# Side-chain swaps in a nanobody against ribosome-binding factor A

The nanobody covers a largely hydrophobic surface of ribosome-binding factor A from Aquificaceae, where the edge of a β-sheet meets a helix and nearby loops, with charged residues around the rim. Every structure and binding outcome described here is computed, and none is measured.

Target sequence: MSRKRERLSEQIREIIAGFVVENAPPDVGVVSITRVDLTKDGSMARVYFTVLPEENAKRVKEFLEENKKALISRIRKLRIKTIPHLEFEEDKELKIMEKLWGEDGKV

Starting binder: QVQLVESGGGLVQAGGSLRLSCAASGFTDSYAAMAWYRQAPGKEREWVAAIYWRVPVTKYADSVKGRFTISRDNAKNTVYLQMNSLKPEDTAVYYCYVIDRGDYWGQGTQVTVSA

A model of the two together, with the target as the first chain:
Amino acid sequence: MSRKRERLSEQIREIIAGFVVENAPPDVGVVSITRVDLTKDGSMARVYFTVLPEENAKRVKEFLEENKKALISRIRKLRIKTIPHLEFEEDKELKIMEKLWGEDGKV
Amino acid sequence: QVQLVESGGGLVQAGGSLRLSCAASGFTDSYAAMAWYRQAPGKEREWVAAIYWRVPVTKYADSVKGRFTISRDNAKNTVYLQMNSLKPEDTAVYYCYVIDRGDYWGQGTQVTVSA
């Protein structure tokens, strides 16, 4: 179960990452799809991303939302029973670490 | 697991050039993004430049645009940062970063630009 879900999550991550690399406007910056959290029943996938420069996160989210149908079409090619609904969210873990470095110098 | 080794730092006069290298191992993601960050004494770590591994899309912080060039050699699993027209404010420890499935940082290489 856990291994199968992890493999599917990674396949979805790679599909979305490839789509972004191929289709996102270059001036949005360099985008990474950092992880995909898939629910147990496979009905929902939460897709996390980062972008450099970070101020373009809204543009990246808008791009992903505008292309949701195309992303789902590519995911269907995995021939899975349940096609997840996609939610997109900026991955903020790097921002938190940068703030900790700047505040206390703690590692 | 990814390991990163930066090299190429040193002491250089203002107006000079340096080329940094970041050798990555354990790297498997075809769509990964790699970046250079830097940190000057008493300041927060800041982004400098980023590049996709598989496509020729790059992005630069405004402070280095037109002076720095990021590039890669896929055969050597290495990312480069060519730094031209160096200024004293470029003095920092420079870090390589791979935005693959985790936060992988190198140990850093010192760049010192004297007036």

Numbering is sequential along each chain and follows no antibody scheme. At the start, binder Y31, Y52 and V55 gather around target V21, while binder W47 and A50 lie against target L52. Each candidate is built on the running best and compared with it.

## I51W+Y52S

With I51W+Y52S introduced, the predicted affinity falls sharply. In the binder's CDR2, I51 only grazes target V30, whereas Y52 rests on target V21 and V30 and hydrogen-bonds to the V31 backbone. The candidate has no reliable docked arrangement. Losing the tyrosine ring is a plausible cause, but the swaps cannot be separated.

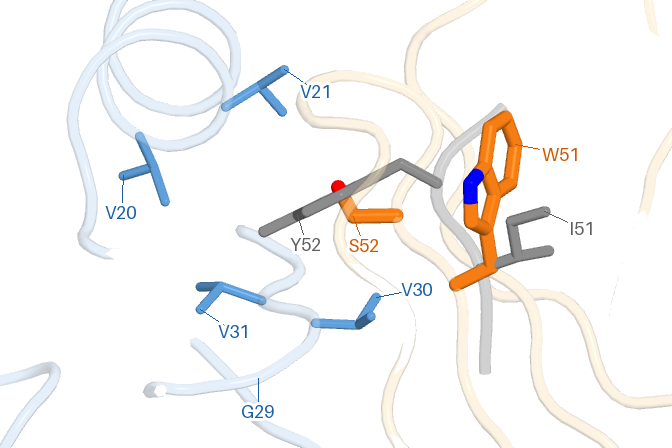
I51W+Y52S laid onto the earlier pose near target V21, V30 and V31, with old side chains gray, new ones orange and target residues blue. These views use one predicted model apiece and draw its polar contacts as dashes; only those that persist from model to model count as bonds in the text.

## Y52R

With Y52R, the modelled hold on the target loosens greatly, and the binder again lacks a dependable pose. Arginine is long and can donate hydrogen bonds, but its charged tip is probably a poor substitute for an aromatic ring among the target's valines.

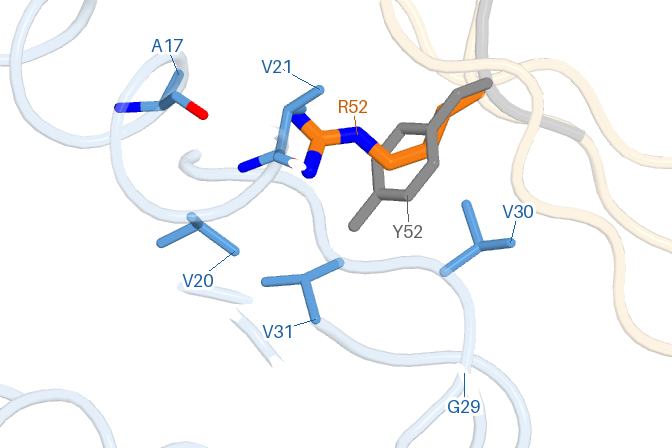
Y52R laid onto the earlier pose near target V21, V30 and V31.

## V57L

The swap V57L brings a severe predicted impairment of binding. Binder V57 in CDR2 just brushes target P26, G29 and V30, and with leucine no convincing complex emerges. Such light contacts do not explain the loss, although the longer side chain may lack room beside this target loop.

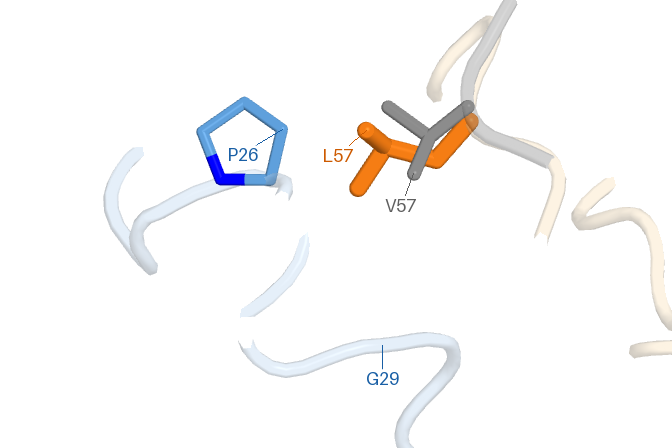
V57L laid onto the earlier pose beside target P26 and G29.

## K59F+D103A

The K59F+D103A mutant is expected to bind more avidly than the running best. In CDR2, binder F59 gives up the lysine's hydrogen bond to the target D27 backbone and lies against D27, G29 and P53. In CDR3, D103 hardly reaches target M97, whereas A103 meets target L94, as binder I99 now does too. Both swaps replace a charge with nonpolar surface, which may suit these sites, and both are carried forward.

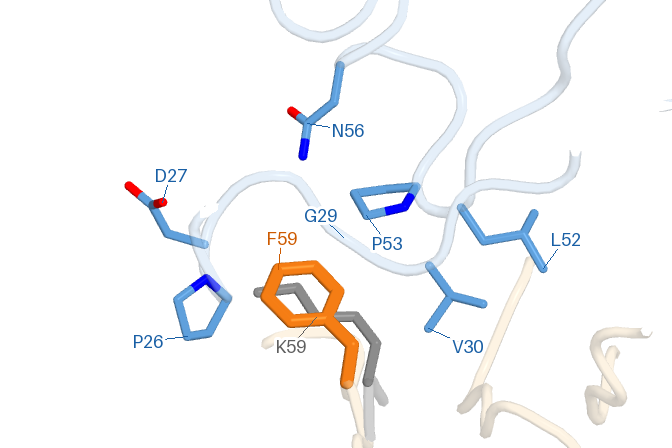
K59F among target D27, G29 and P53.

## Y31L+A103Y

With Y31L+A103Y introduced, the computed affinity drops steeply. Binder Y31 in CDR1 had lain along the target helix at E14, A17, G18 and V21, and A103 against target L94. No trustworthy pose remains. Leucine may cover the helix less well than a flat ring, or the new tyrosine may crowd its site.

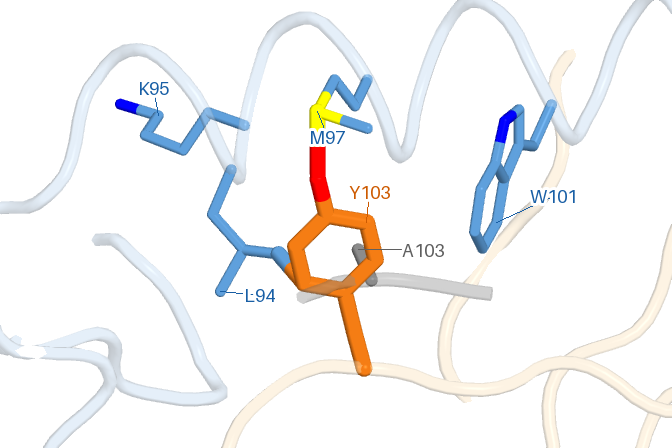
A103Y near target L94, K95 and M97.

## I51F

With I51F, the predicted hold tightens. Like the isoleucine, binder F51 scarcely touches target V30. Elsewhere, binder R101 comes to rest on target R13, while Y52 loses its packing against target V31 and F59 against target P53. These contacts do not clearly account for the gain, which may arise from how the ring supports CDR2. F51 joins the running best.

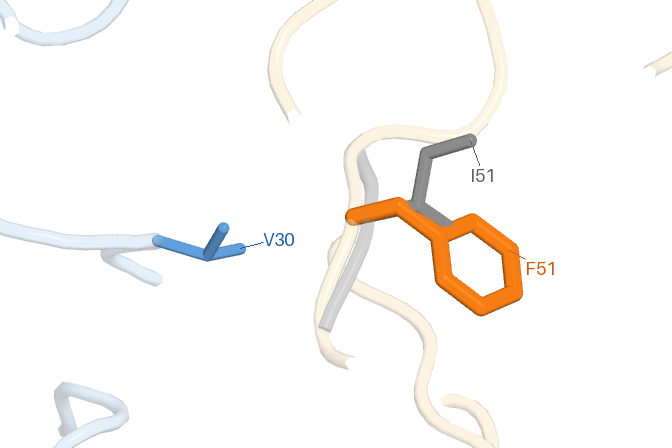
I51F beside target V30.

## Y52S+V55I

The pair Y52S+V55I impairs predicted binding. Binder S52 only skims target V30, losing the tyrosine's packing and its hydrogen bond to the target V31 backbone. Binder I55 meets target V21 just as valine does, and F59 regains target P53. Neither appears to make up for the missing ring.

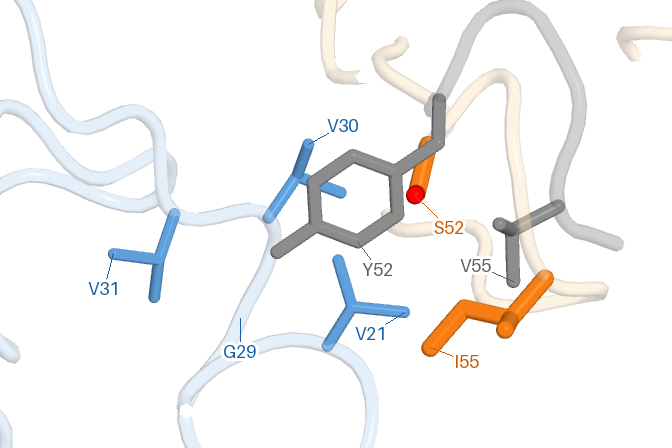
Y52S+V55I near target V21, V30 and V31.

## Y52R with F51 in place

The Y52R mutant is expected to bind far less avidly than the running best. This time the binder docks, but in a different pose. R52 hydrogen-bonds to the backbone of target A24, P25 and G29 and lies against A24 and V30, abandoning V21 and V31. The new hydrogen bonds apparently cannot replace the tyrosine's fit.

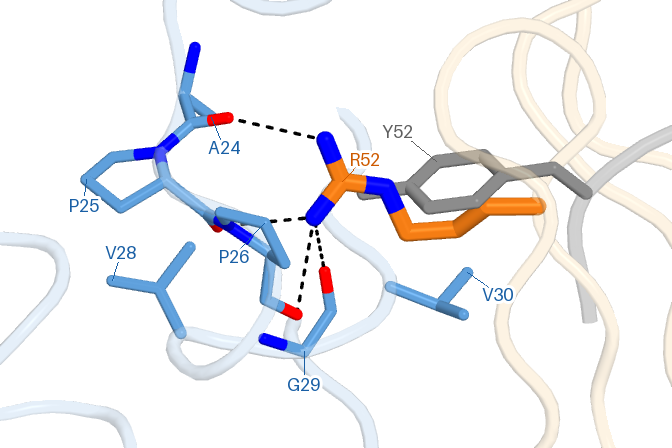
Y52R near target A24, P25, G29 and V30, with the old binder laid onto the new pose.

## D29E

With D29E introduced, the modelled affinity falls sharply. Binder D29 in CDR1 forms a salt bridge with target R13, but E29 finds no stable partner. Binder A50 also loses target L52, and F59 trades target D27 for V30. Since the charge is unchanged, side-chain length or its effect on the loop probably matters here.

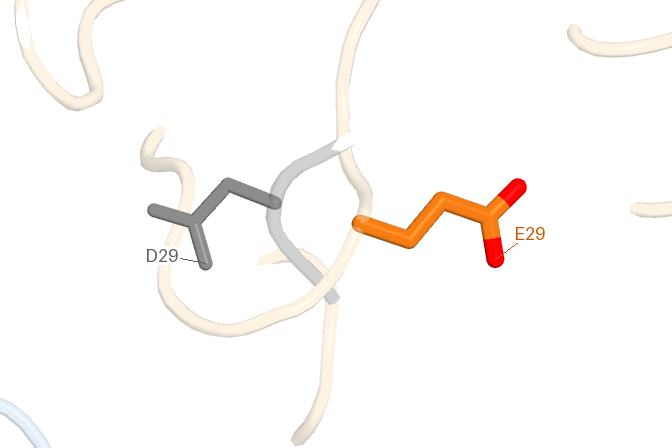
D29E, with the old binder laid onto the new pose and no target residue close enough to be drawn.

## Y52V+F59L

With Y52V+F59L, the computed hold loosens. Binder V52 makes only glancing contact with target V21, V30 and V31 and cannot form the tyrosine's hydrogen bond. L59 moves from target D27 and G29 to V30 and L52, while binder A50 loses target L52. Both new side chains are hydrophobic, which suggests that size and shape also count.

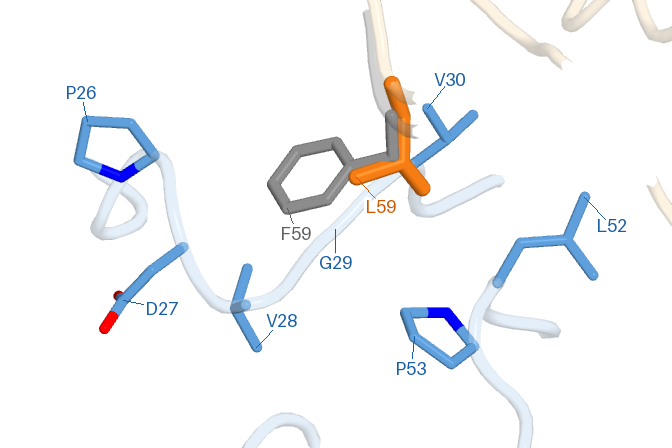
F59L among target D27, G29, V30 and L52.

## Y97N+G102K

The pair Y97N+G102K enhances predicted binding. In CDR3, binder Y97 had packed against and hydrogen-bonded to target E98, and G102 had grazed target L94. Neither replacement keeps a lasting target contact, so the benefit seems indirect.

The pose shifts: binder Y31 gains a hydrogen bond to target E22, A33 meets target S32, and F59 recovers target P53. In exchange, binder Y37 leaves target L52, I99 leaves target L94, and R101 gives up its salt bridge with target E10. Both swaps are kept, with neither credited alone.

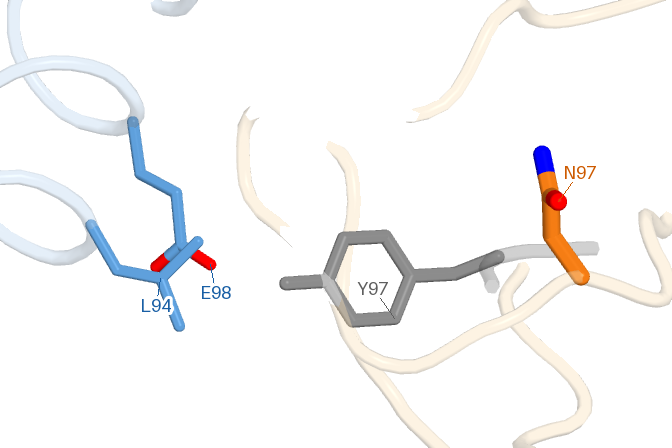
Y97N near target L94 and E98.

## A35S+Y104W

The A35S+Y104W mutant is predicted to bind less avidly than the running best. Binder position 35 only brushes target L52, and position 104 stays off the target, before and after. Yet the pose moves, breaking the hydrogen bonds from binder Y31 to target E22 and from the I99 backbone to target S32. New contacts, including binder R101 with target E10 and W105 with target E98, seem not to compensate.

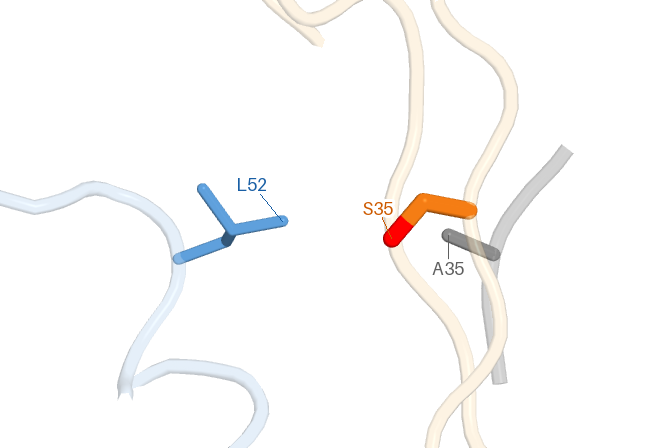
A35S beside target L52.

## Y31H+D100F

With Y31H+D100F introduced, the predicted affinity drops steeply, and no credible pose is found. Binder Y31 had covered target G18 and V21 while hydrogen-bonding to E22, a span that the shorter histidine may not manage. Binder D100 had hardly touched target T34 and L94, but a bulky ring there could also disturb CDR3.

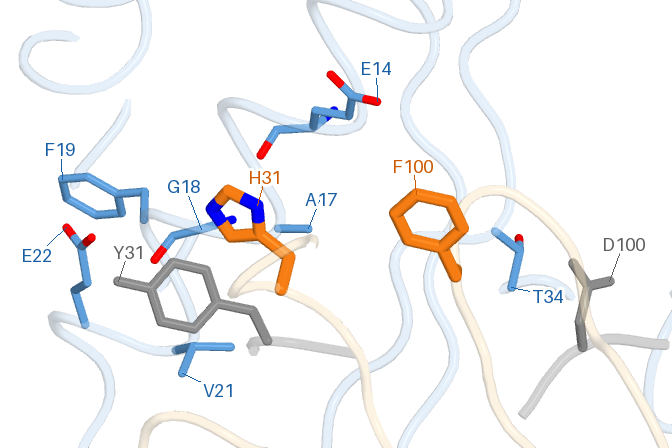
Y31H+D100F laid onto the earlier pose near target G18, V21, E22 and T34.

## F51P+F59Y

With F51P+F59Y, the modelled hold loosens greatly. Binder Y59 adds hydrogen bonds to the backbone of target P26 and G29, and P51 still grazes target V30. However, binder Y31 loses its bond to target E22, I99 leaves target L52, and R101 swings to target E10, close to the like-charged R13. Proline may distort the base of CDR2, though the tyrosine cannot be cleared of blame.

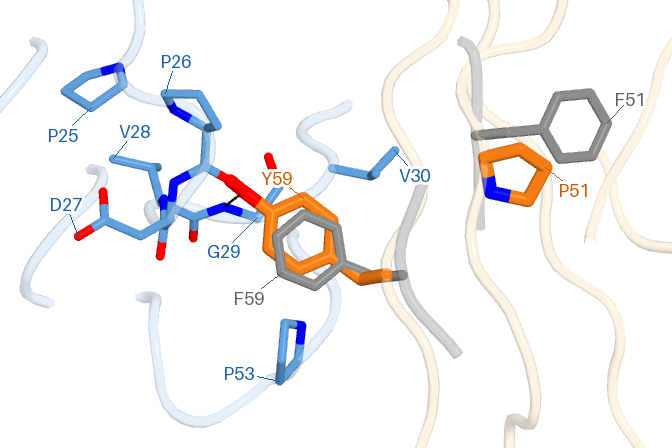
F51P+F59Y near target P26, G29, V30 and P53.

## A33Y+F51L

The pair A33Y+F51L impairs computed binding. In CDR1, binder A33 meets only target S32, whereas Y33 spreads over V30, V31, S32 and L52 and hydrogen-bonds to T50. Binder L51 loses touch with the target. The pose shifts, separating binder Y31 from its partner E22, A50 from target L52 and F59 from target D27. The new ring may gain its contacts by displacing those of its neighbours.

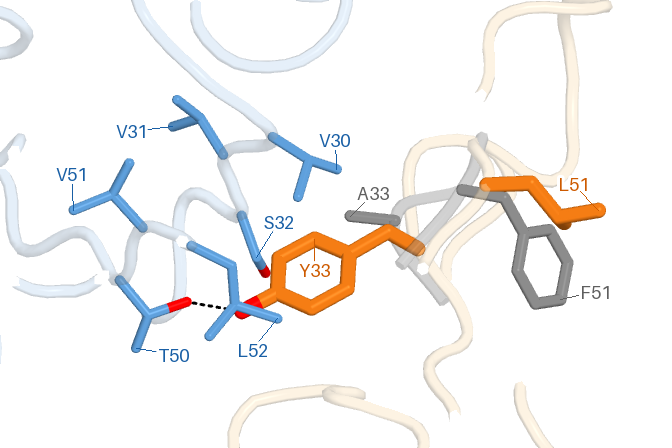
A33Y+F51L near target V30, S32, T50 and L52.

## R101H

The R101H mutant is expected to bind about as well as the running best, and it is not carried forward. Binder R101 forms a salt bridge with target E93 and rests on L94, but sits near the positive R35. Histidine keeps only the L94 contact. The lost attraction and relieved repulsion may roughly cancel.

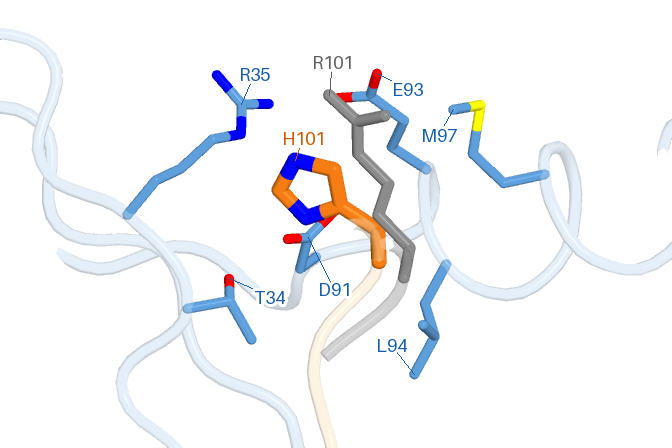
R101H near target R35, E93 and L94.

## A33W+F51N

With A33W+F51N introduced, the modelled affinity falls sharply. Binder W33 extends beyond target S32 to V30 and L52, while N51 remains at the fringe of target V30. The pose shifts, costing binder Y31 its bond to target E22, A50 its contact with target L52 and F59 its contact with target P53. Bulk at position 33 again looks disruptive, though a polar residue at 51 may also unsettle CDR2.

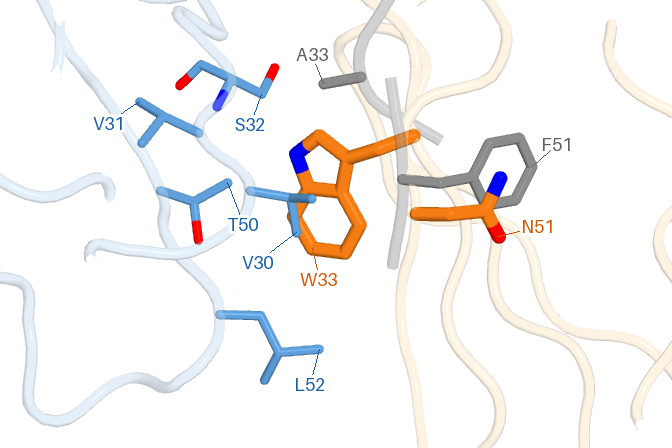
A33W+F51N near target V30, S32 and L52.

## F51I+R101S

With F51I+R101S, the predicted hold loosens greatly. Binder I51 has no persistent target contact, and S101 loses the salt bridge to target E93 and hardly reaches L94. As the pose moves, binder Y31, A33 and A50 lose their links to target E22, S32 and L52, respectively. Because histidine is tolerated at 101, lost bulk there or the reversal of I51F is a likelier cause than lost charge.

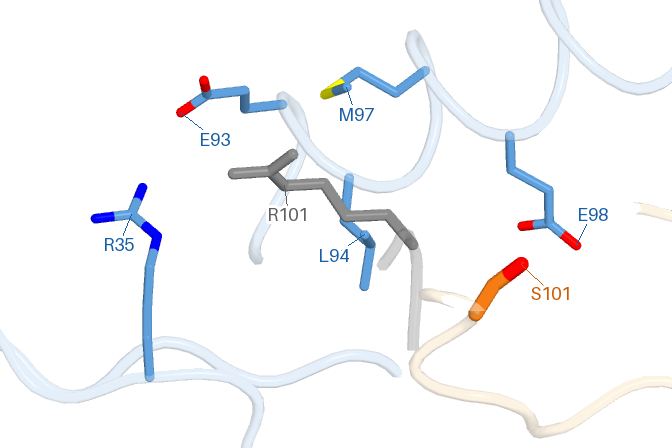
R101S near target R35, E93 and L94.

## I99R+A103Y

The pair I99R+A103Y impairs predicted binding. Binder R99 retains the backbone hydrogen bond to target S32 and the contact with L52, and adds a bond to T50, but loses the isoleucine's packing on V30 and S32. Binder Y103, where alanine had drifted off the target, reaches L94 and E98, while R101 leaves target L94 and pairs with E10. Placing a charge against the nonpolar sheet may be the main cost.

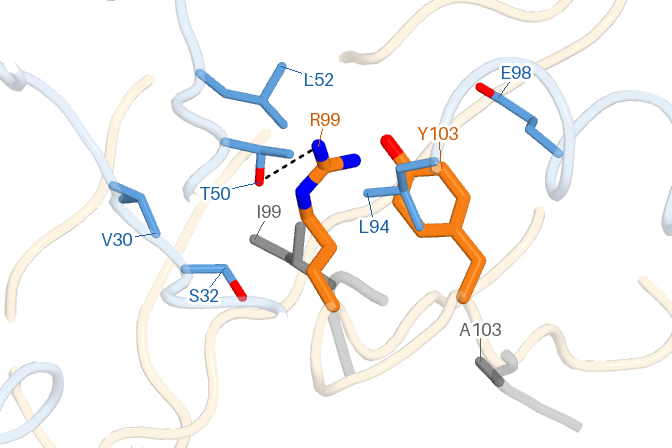
I99R+A103Y near target V30, S32, T50, L52, L94 and E98.

## The final design

The best design overall is I51F+K59F+Y97N+G102K+D103A. Its interface is modelled with confidence, and it is predicted to bind far better than the starting binder.

Final binder: QVQLVESGGGLVQAGGSLRLSCAASGFTDSYAAMAWYRQAPGKEREWVAAFYWRVPVTFYADSVKGRFTISRDNAKNTVYLQMNSLKPEDTAVYYCNVIDRKAYWGQGTQVTVSA

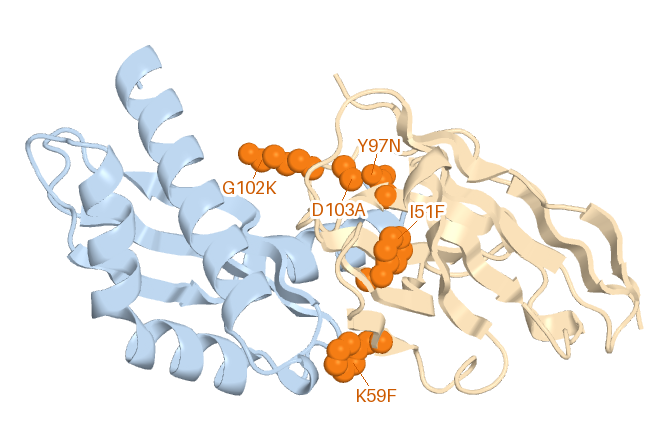
The final complex, with the target pale blue, the binder pale orange and the side chains that differ from the start as orange spheres.

## What the target wants from a binder

The predictions favor aromatic rings over the target's helix and adjoining loops. Binder Y52 has the firmest support: it covers target V21 and V30 and bonds to the V31 backbone, and every candidate replacing it fares worse. Binder Y31 spans target G18, V21 and E22, and F59 covers target D27, G29 and P53, although swaps at these two positions are tested only in pairs.

Across the sheet, the favored arrangement has small residues at binder 33 and 50 and hydrophobic W47 and I99, which together cover target V30, S32 and L52. Binder 101 seems to need enough bulk to reach target L94, with charge optional. Positions with little or no contact matter too: phenylalanine is favored over isoleucine at 51, valine over leucine at 57 and aspartate over glutamate at 29. N97, K102 and A103 arrive in favorable pairs, so their individual worth is unknown.

The predictions argue against arginine at binder 52 and, less certainly, against arginine at 99, large rings at 33 and proline at 51. Several candidates add hydrogen bonds or packing at the swapped position yet lose predicted affinity, so a new contact is best judged by what it does to the rest of the interface.